# A nanobody against a bacterial DUF5333 domain-containing protein

Target sequence: MTKLFRSLTLIAVLGATPALALEPLNQEAHINESLVAGKVGDTIRKTCPSISAKMFVVLQKLNELEGYARGKGYAEADVKAFLKDPAEKARIKALAQDYLTKAGAVAGDPESYCKVGRDEIAKGTLAGSLLRSWK

Starting nanobody, numbered sequentially rather than by an antibody scheme: EVQLVESGGGVVQPGGSLRLSCAASGFTIPPSIMYWYRQAAGIERELIASILRLGIEFYVDSVKGRFTISRDNSENTMYLQMNSLRAEDTGLYYCAAEQRVGGRNVIYWGQGTLVTVSS

Predicted complex (target, then binder):
């Protein structure tokens, strides 16, 4: 009796859940925050000559993010399409620039990006964890 | 038991090409990252290329545009196509693979295959 009720409950949850369980990839908070942090770090290293990327850490974080997406139930093909989509790339870039501006980065002032980068490293943010400062 | 076996090394003239293979066995699922490392005499191993299960490729600047990494997840095999080879590409080439085991990321190494670029 109890096993049959739990089995029916499981079937009902599965029947109702698949269409509503997963957010679109562009709304999944952890994935998007991680991609924005990666773009923040990339922008800092390209703009600030005294900051570089820790390439092994970057690769490890991307690996962890792939595992997270698979564990949530996203199909590999959907994740690949999302990462390659020019509109999604532009959206992530815009969010990263907004973050940098709010943190004090000023277009045309490379030292302002260096200050933001050093602060991210000191705070131990995700973006800061990808970076090494020589100063 | 996890095992990585490199092959395809050899002697080639500058400007030549070689294709390296790395056959992986003993993984229950395909490794999430695979790597090619290179070790020249008297120098620490250096990462030269990597590829994720999703097919995202990474290269160091010294090989970008000349080397192409690829993998076949159905055969658990990784490849390195090396074109426009230079004398400084001479070294022992290792494949490596990373897999999560017991909550830790574990890296496994092959024994290496020798590439010699000489005139």
């Amino acid at each position: 009796m109890t096993k049959l009720f739990r089995s029916l409950t499981l079937i009902a949850v599965l029947g109702a859940t698949p269409a509503l369980a997963l957010e679109p990839l562009n709304q999944e908070a952890h994935i998007n925050e991680s991609l924005v942090a990666g773009k923040v770090g990339d922008t800092i290293r390209k703009t600030c000559p005294s900051i570089s990327a820790k390439m092994f850490v970057v690769l490890q974080k991307l690996n962890e993010l792939e595992g997270y997406a698979r564990g949530k139930g996203y199909a590999e093909a959907d994740v690949k399409a999302f990462l390659k989509d020019p509109a999604e790339k532009a959206r992530i870039k815009a969010l990263a620039q907004d973050y940098l501006t709010k943190a004090g980065a000023v277009a045309g002032d490379p030292e302002s990006y260096c200050k933001v980068g050093r602060d991210e490293i000191a705070k131990g943010t995700l973006a800061g964890s990808l970076l090494r400062s020589w100063k | 038991e996890v095992q990585l076996v490199e092959s395809g090394g050899g002697v080639v003239q500058p400007g030549g090409s070689l294709r390296l293979s790395c056959a992986a066995s003993g993984f229950t699922i395909p490794p999430s990252i695979m790597y090619w490392y290179r070790q020249a005499a008297g120098i620490e191993r250096e990462l030269i290329a990597s590829i994720l299960r999703l097919g995202i490729e990474f290269y160091v600047d010294s090989v970008k545009g000349r080397f192409t990494i690829s993998r076949d997840n159905s055969e658990n095999t990784m490849y390195l196509q090396m074109n426009s080879l230079r004398a400084e590409d001479t070294g022992l080439y290792y494949c490596a693979a990373e897999q999560r085991v017991g909550g830790r990321n574990v890296i496994y190494w092959g024994q290496g295959t020798l590439v010699t670029v000489s005139s």

None of these binders has been made or tested, so all structures and binding outcomes are predictions.

## The binder's loops and the target's helices

Problem: Would you expect I33->F, S50->N and E98->D to help the starting binder engage the target?

Solution: No, they are predicted to hinder engagement. Binder I33 (CDR1) rests against target L59 and N63, binder S50 (CDR2) meets target L59, and binder E98 (CDR3) hydrogen-bonds to target Q60. The shorter aspartate may fall short of its partner, but the variant has no reliable pose to check. The start remains the reference, the design each variant builds on until one beats it.

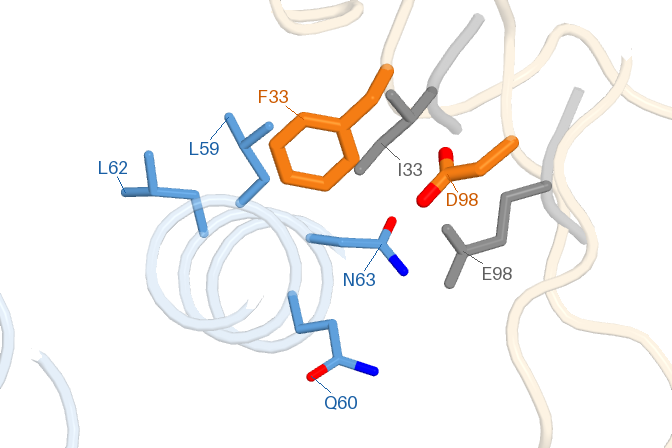
Binder swaps I33->F and E98->D, with old side chains gray and new ones orange, beside target L59, Q60, L62 and N63 in blue. The close-ups each come from a single predicted structure, whose polar contacts are dashed; a bond that most other predictions lack is treated as absent in the text.

Problem: What's the likely effect of L54->A and F58->P in CDR2?

Solution: A loss in binding is predicted. Binder L54 lies against target E66, E76 and K80, while binder F58 covers target M55, L59 and L62. The variant cannot be placed with confidence, but both swaps remove nonpolar surface, and proline may also distort the backbone.

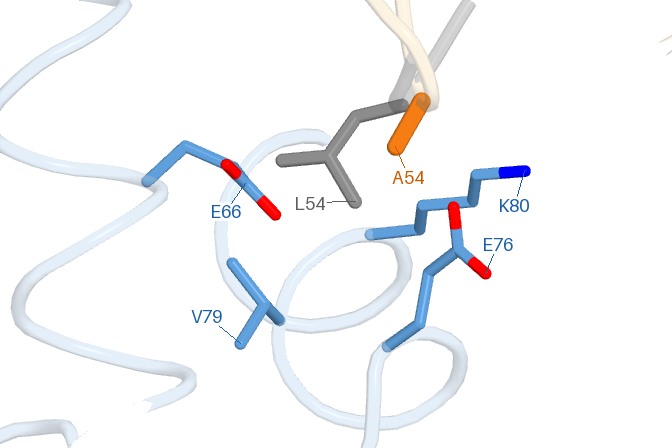
L54->A, overlaid on the reference pose, near target E66, E76, V79 and K80.

Problem: Does combining S32->H, S50->M and F58->I strengthen the binder's hold on the target?

Solution: No, predicted binding gets weaker. The swaps alter binder S32, which hydrogen-bonds to target N63, and both S50 and F58, which touch target L59. Larger replacements for the serines may crowd the helix, though the new geometry is uncertain.

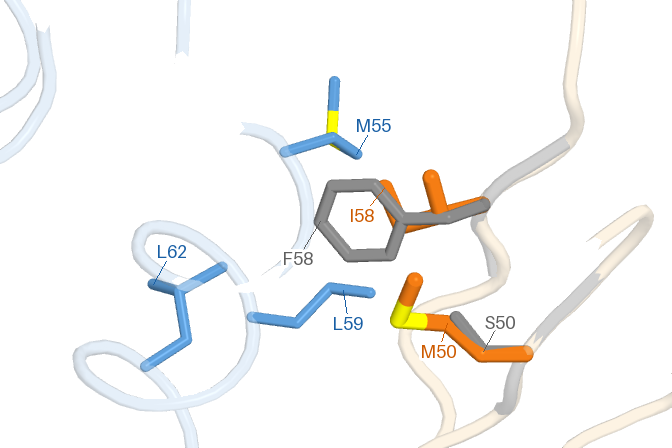
F58->I and S50->M, overlaid on the reference pose, near target M55, L59 and L62.

Problem: Evaluate how I33->K alone affects the binder compared with the reference.

Solution: It is predicted to roughly match the reference, and is not kept. Lysine's long carbon chain might stand in for isoleucine against target L59 and N63, but no dependable pose confirms this.

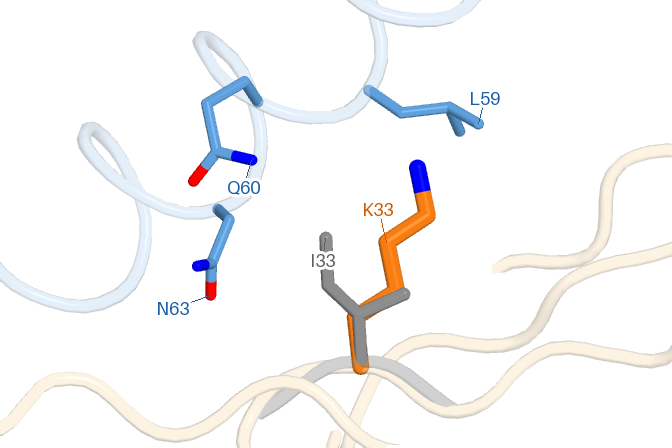
I33->K, overlaid on the reference pose, near target L59, Q60 and N63.

Problem: Does the variant with S32->T, L54->K and I56->Y enhance binding?

Solution: No, it reduces predicted binding. Binder S32 bonds to target N63, and binder I56 only grazes target L83. Lysine at binder position 54 might seem suited to target E66 and E76, but the target's positive K80 is also close. With the pose unresolved, the cause stays open.

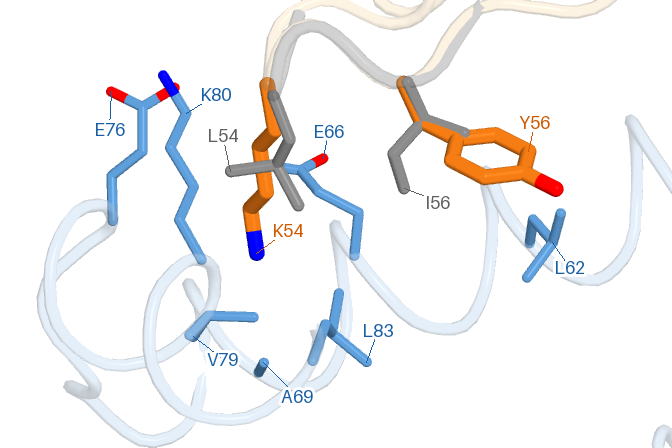
L54->K and I56->Y, overlaid on the reference pose, near target L62, E66, E76, K80 and L83.

Problem: Would you expect R53->T and E98->L to help the binder engage?

Solution: No, they are expected to hinder it. Threonine removes a positive charge close to target R70, but leucine cannot reproduce binder E98's hydrogen bond to target Q60. That cost may outweigh any relief from repulsion, although the variant's placement is unclear.

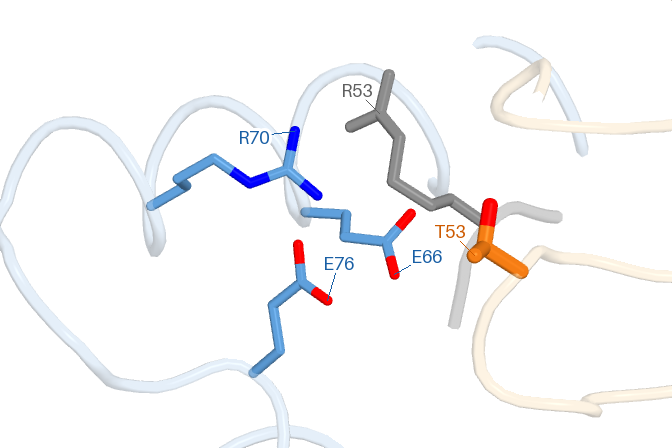
R53->T beside target E66, R70 and E76.

Problem: What's the likely effect of F58->W and E98->Q?

Solution: A gain in binding is predicted, and this variant becomes the reference. Binder W58 keeps the old ring's contact with target M55 and L59, though not L62, and binder Q98 still hydrogen-bonds to target Q60. Binder L52 picks up target N63 as binder I33 leaves target L59. A broader ring or a neutral amide could each help, and their effects cannot be separated.

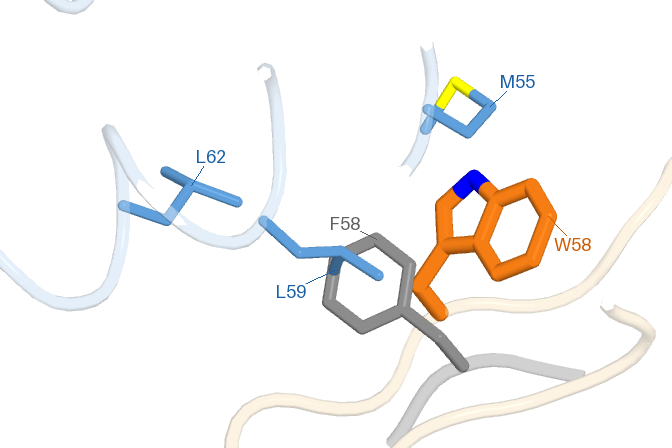
F58->W beside target M55, L59 and L62.

## CDR1 and its CDR2 neighbors

Problem: Does S32->D strengthen how the binder holds onto the target?

Solution: Yes, predicted binding strengthens greatly, and the swap joins the reference. Serine by now only brushes target N63, whereas aspartate settles against it, plausibly because a carboxylate suits that amide. Binder L54 also reaches target V79. The gain comes despite binder L52 losing target N63, binder W58 losing target L59, and binder D61 losing a salt bridge to target R45, so the contacts only partly explain its size.

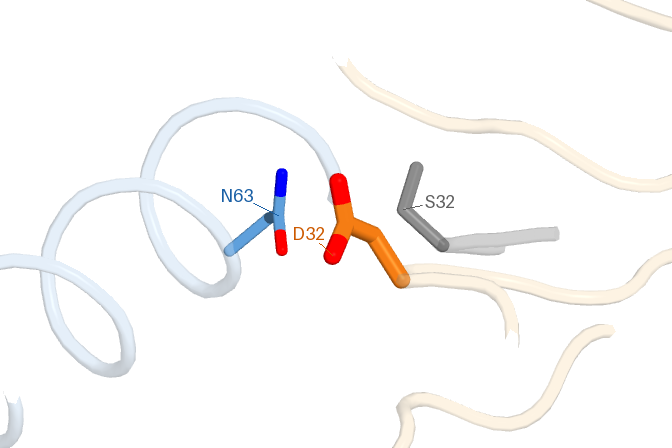
S32->D beside target N63.

Problem: Evaluate I33->V, L54->E and W58->Y against the reference.

Solution: The variant is predicted to underperform badly. Binder I33 and W58, which touch target N63 and M55 respectively, both shrink. Binder L54 sits against target E66, E76 and V79, so glutamate there could be repelled by the acids. No trustworthy pose is available to settle which swap matters.

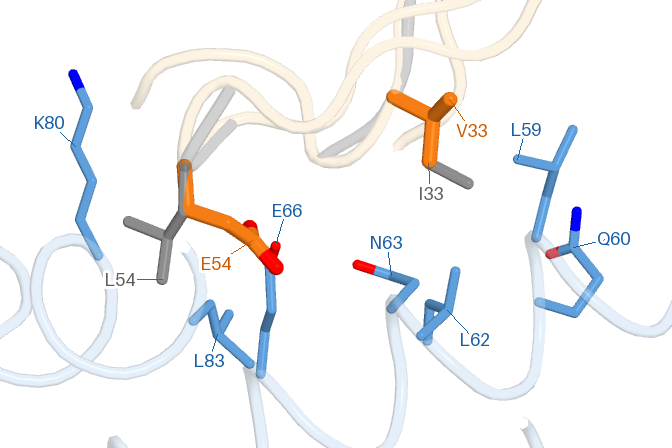
L54->E and I33->V, overlaid on the reference pose, near target L59, N63, E66 and K80.

Problem: Does the Y35->A variant enhance binding?

Solution: No, it sharply reduces predicted binding. Binder Y35 presses against target F56 and hydrogen-bonds to target Q60. Alanine has neither ring nor hydroxyl, and the variant finds no clear pose. Because this swap comes alone, it points to the tyrosine as an anchor.

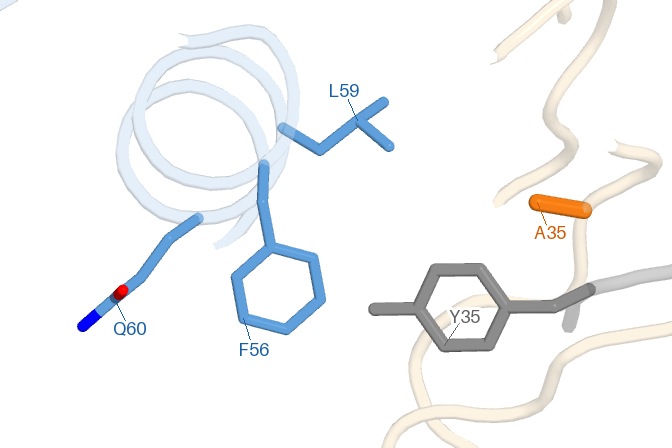
Y35->A beside target F56, L59 and Q60.

Problem: Would you expect T28->K, P31->N and I56->T to help the binder engage?

Solution: Yes, they are predicted to help greatly, and all three enter the reference. Binder position 56 trades nonpolar contact with target L62 and L83 for a hydrogen bond to target E66, a natural partner for a hydroxyl. Binder D32 now hydrogen-bonds to target N63, binder I33 regains target L59, framework L47 meets target M55, and binder R53 is no longer close to target R70. Binder positions 28 and 31 make no lasting contact before or after, but may reshape CDR1, so threonine cannot take sole credit.

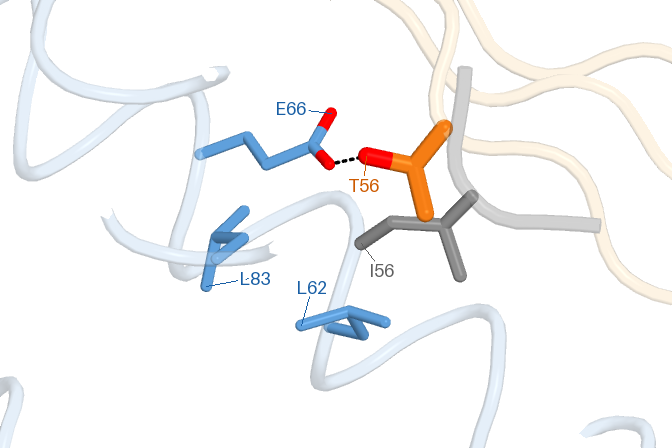
I56->T beside target L62, E66 and L83.

## The target surface from M55 to E66

Problem: What's the likely effect of S50->Y and L52->H?

Solution: A large loss in binding is predicted. Binder S50 just skims target L59, while binder L52 nestles against target L62, N63 and E66. There may be too little room for rings here, though the variant's pose is too uncertain to show a clash.

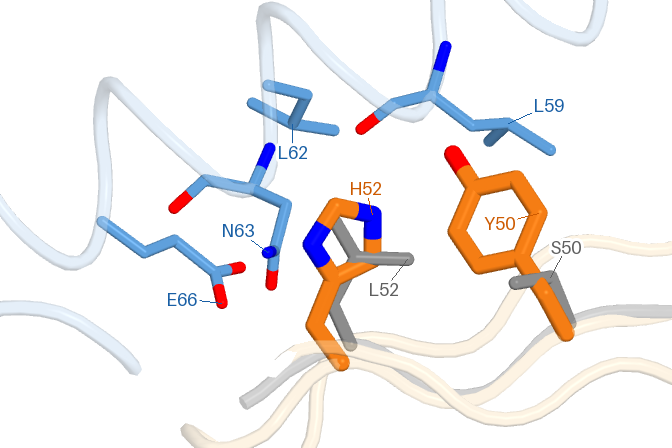
L52->H and S50->Y, overlaid on the reference pose, near target L59, L62, N63 and E66.

Problem: Does pairing D32->S with G102->R strengthen the binder's hold?

Solution: No, modelled binding gets much weaker. Serine drops the hydrogen bond to target N63, and binder I33, L52 and R53 lose contacts with target L59, E66 and the N63 backbone, respectively. Binder position 102 in CDR3 has no steady partner either way. Given the earlier gain from S32->D alone, the reversal is the likelier cause.

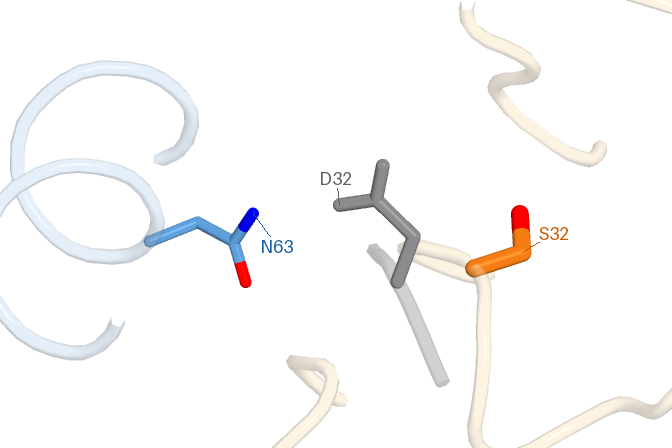
D32->S beside target N63.

Problem: Evaluate how Y35->W, T56->V and W58->V affect the binder.

Solution: The variant is computed to fall far below the reference. Binder W35 and V56 still touch target F56 and E66, respectively, but the hydrogen bonds from these positions to target Q60 and E66 vanish. Binder V58 keeps target L59 and loses M55. New contacts from binder L47 and S50 to target L59 apparently cannot make up for the missing hydroxyls and ring.

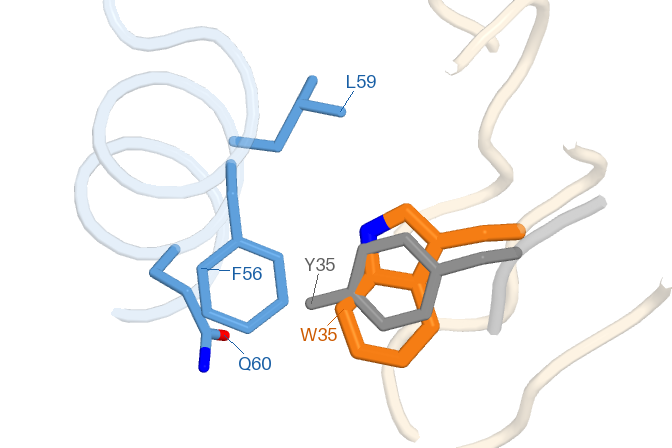
Y35->W beside target F56, L59 and Q60.

Problem: Does the variant with I33->P, L52->I and I107->L enhance binding?

Solution: No, it lowers predicted binding. Binder I52 keeps leucine's partners and binder L107 stays on target F56, but binder P33 retains only target N63, losing L59. Hydrogen bonds from binder D32 and R53 to target N63, and from binder Y35 to target Q60, also disappear, suggesting that changes in shape disturb neighboring polar groups.

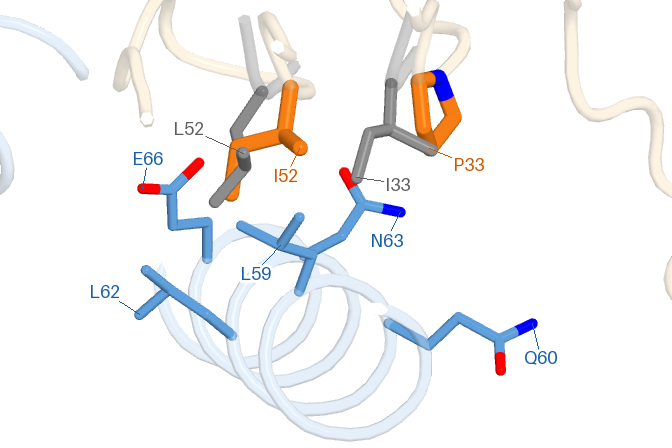
L52->I and I33->P beside target L59, Q60, L62, N63 and E66.

Problem: Would you expect Y35->R and L52->D to help engagement?

Solution: No, they are predicted to hinder it severely. Arginine replaces the ring lying on target F56, and aspartate puts a negative charge where leucine meets target L62 and E66. Both look chemically unfavorable, but no convincing pose emerges to confirm it.

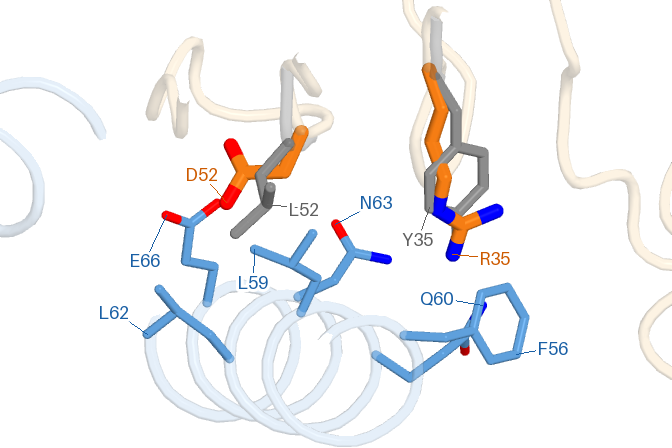
Y35->R and L52->D, overlaid on the reference pose, near target F56, Q60, L62, N63 and E66.

Problem: What's the likely effect of I33->Q, T56->R and Q98->L?

Solution: A steep loss in binding is expected. Glutamine brings polarity to target L59, arginine may be too long to replace threonine's bond to target E66, and leucine's side chain cannot bond to target Q60. These are inferences from the reference, since the variant's contacts are unresolved.

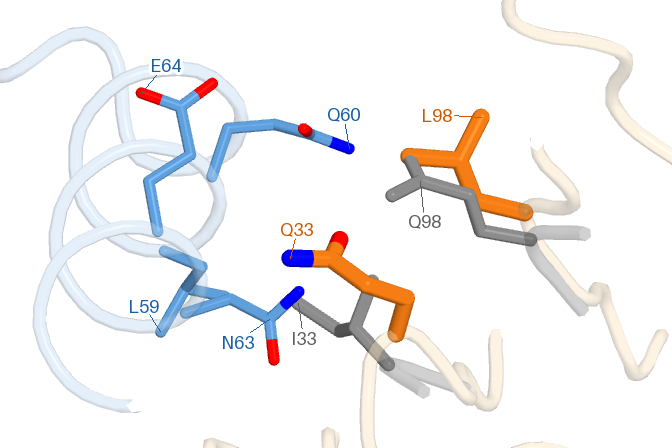
I33->Q and Q98->L, overlaid on the reference pose, near target L59, Q60, N63 and E64.

Problem: Does combining L52->S and Q98->H strengthen the binder's hold?

Solution: No, predicted binding becomes far weaker. Serine is probably too small to fill leucine's place against target L62, N63 and E66, and histidine may not reproduce glutamine's bond to target Q60. The variant cannot be positioned reliably, so neither swap is singled out.

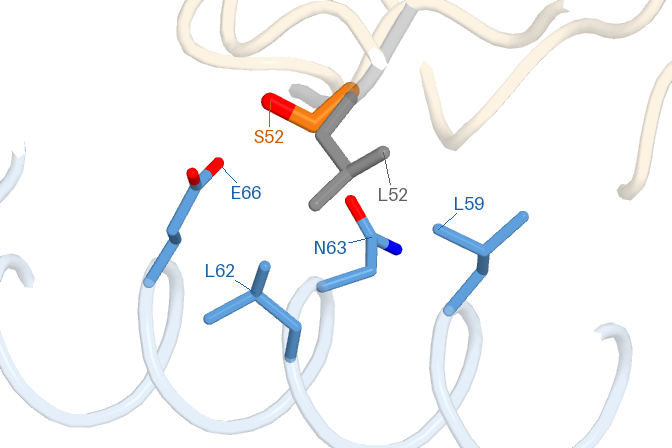
L52->S, overlaid on the reference pose, near target L59, L62, N63 and E66.

## The whole interface

The best design carries T28->K, P31->N, S32->D, I56->T, F58->W and E98->Q. Its interface is modelled with confidence, and it is predicted to bind far better than the start.

Final sequence: EVQLVESGGGVVQPGGSLRLSCAASGFKIPNDIMYWYRQAAGIERELIASILRLGTEWYVDSVKGRFTISRDNSENTMYLQMNSLRAEDTGLYYCAAQQRVGGRNVIYWGQGTLVTVSS

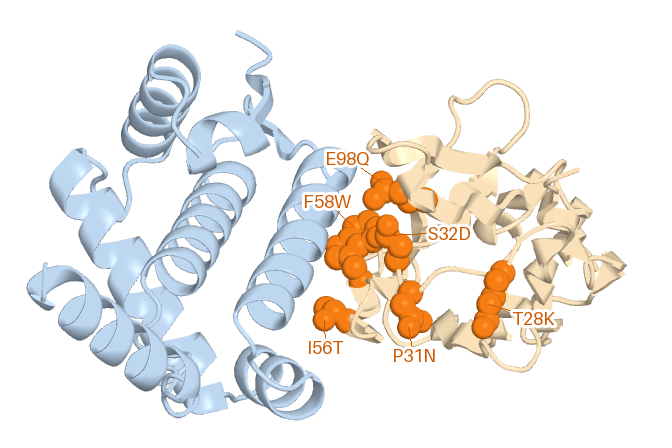
The final complex, with the target pale blue, the binder pale orange and side chains that differ from the start as orange spheres.

The predictions favor a binder that pairs hydrogen bonds to target Q60, N63 and E66 with nonpolar cover for target M55, F56, L59 and L62. The clearest evidence, from single swaps, supports binder D32 facing target N63 and binder Y35 spanning target F56 and Q60.

Combined swaps suggest the rest. On the binder, they favor a small hydroxyl side chain at 56, an amide at 98, a large aromatic at 58 and leucines at 52 and 54. Binder R53 adds hydrogen bonds to target N63, while binder I33, L47 and I107 complete the packing, although position 33 appears to tolerate lysine in the starting design.

The predictions disfavor variants that strip hydrogen-bonding groups from binder positions 32, 35, 56 or 98, shrink or charge the leucines at 52 and 54, enlarge position 50, or put proline at 33 or 58.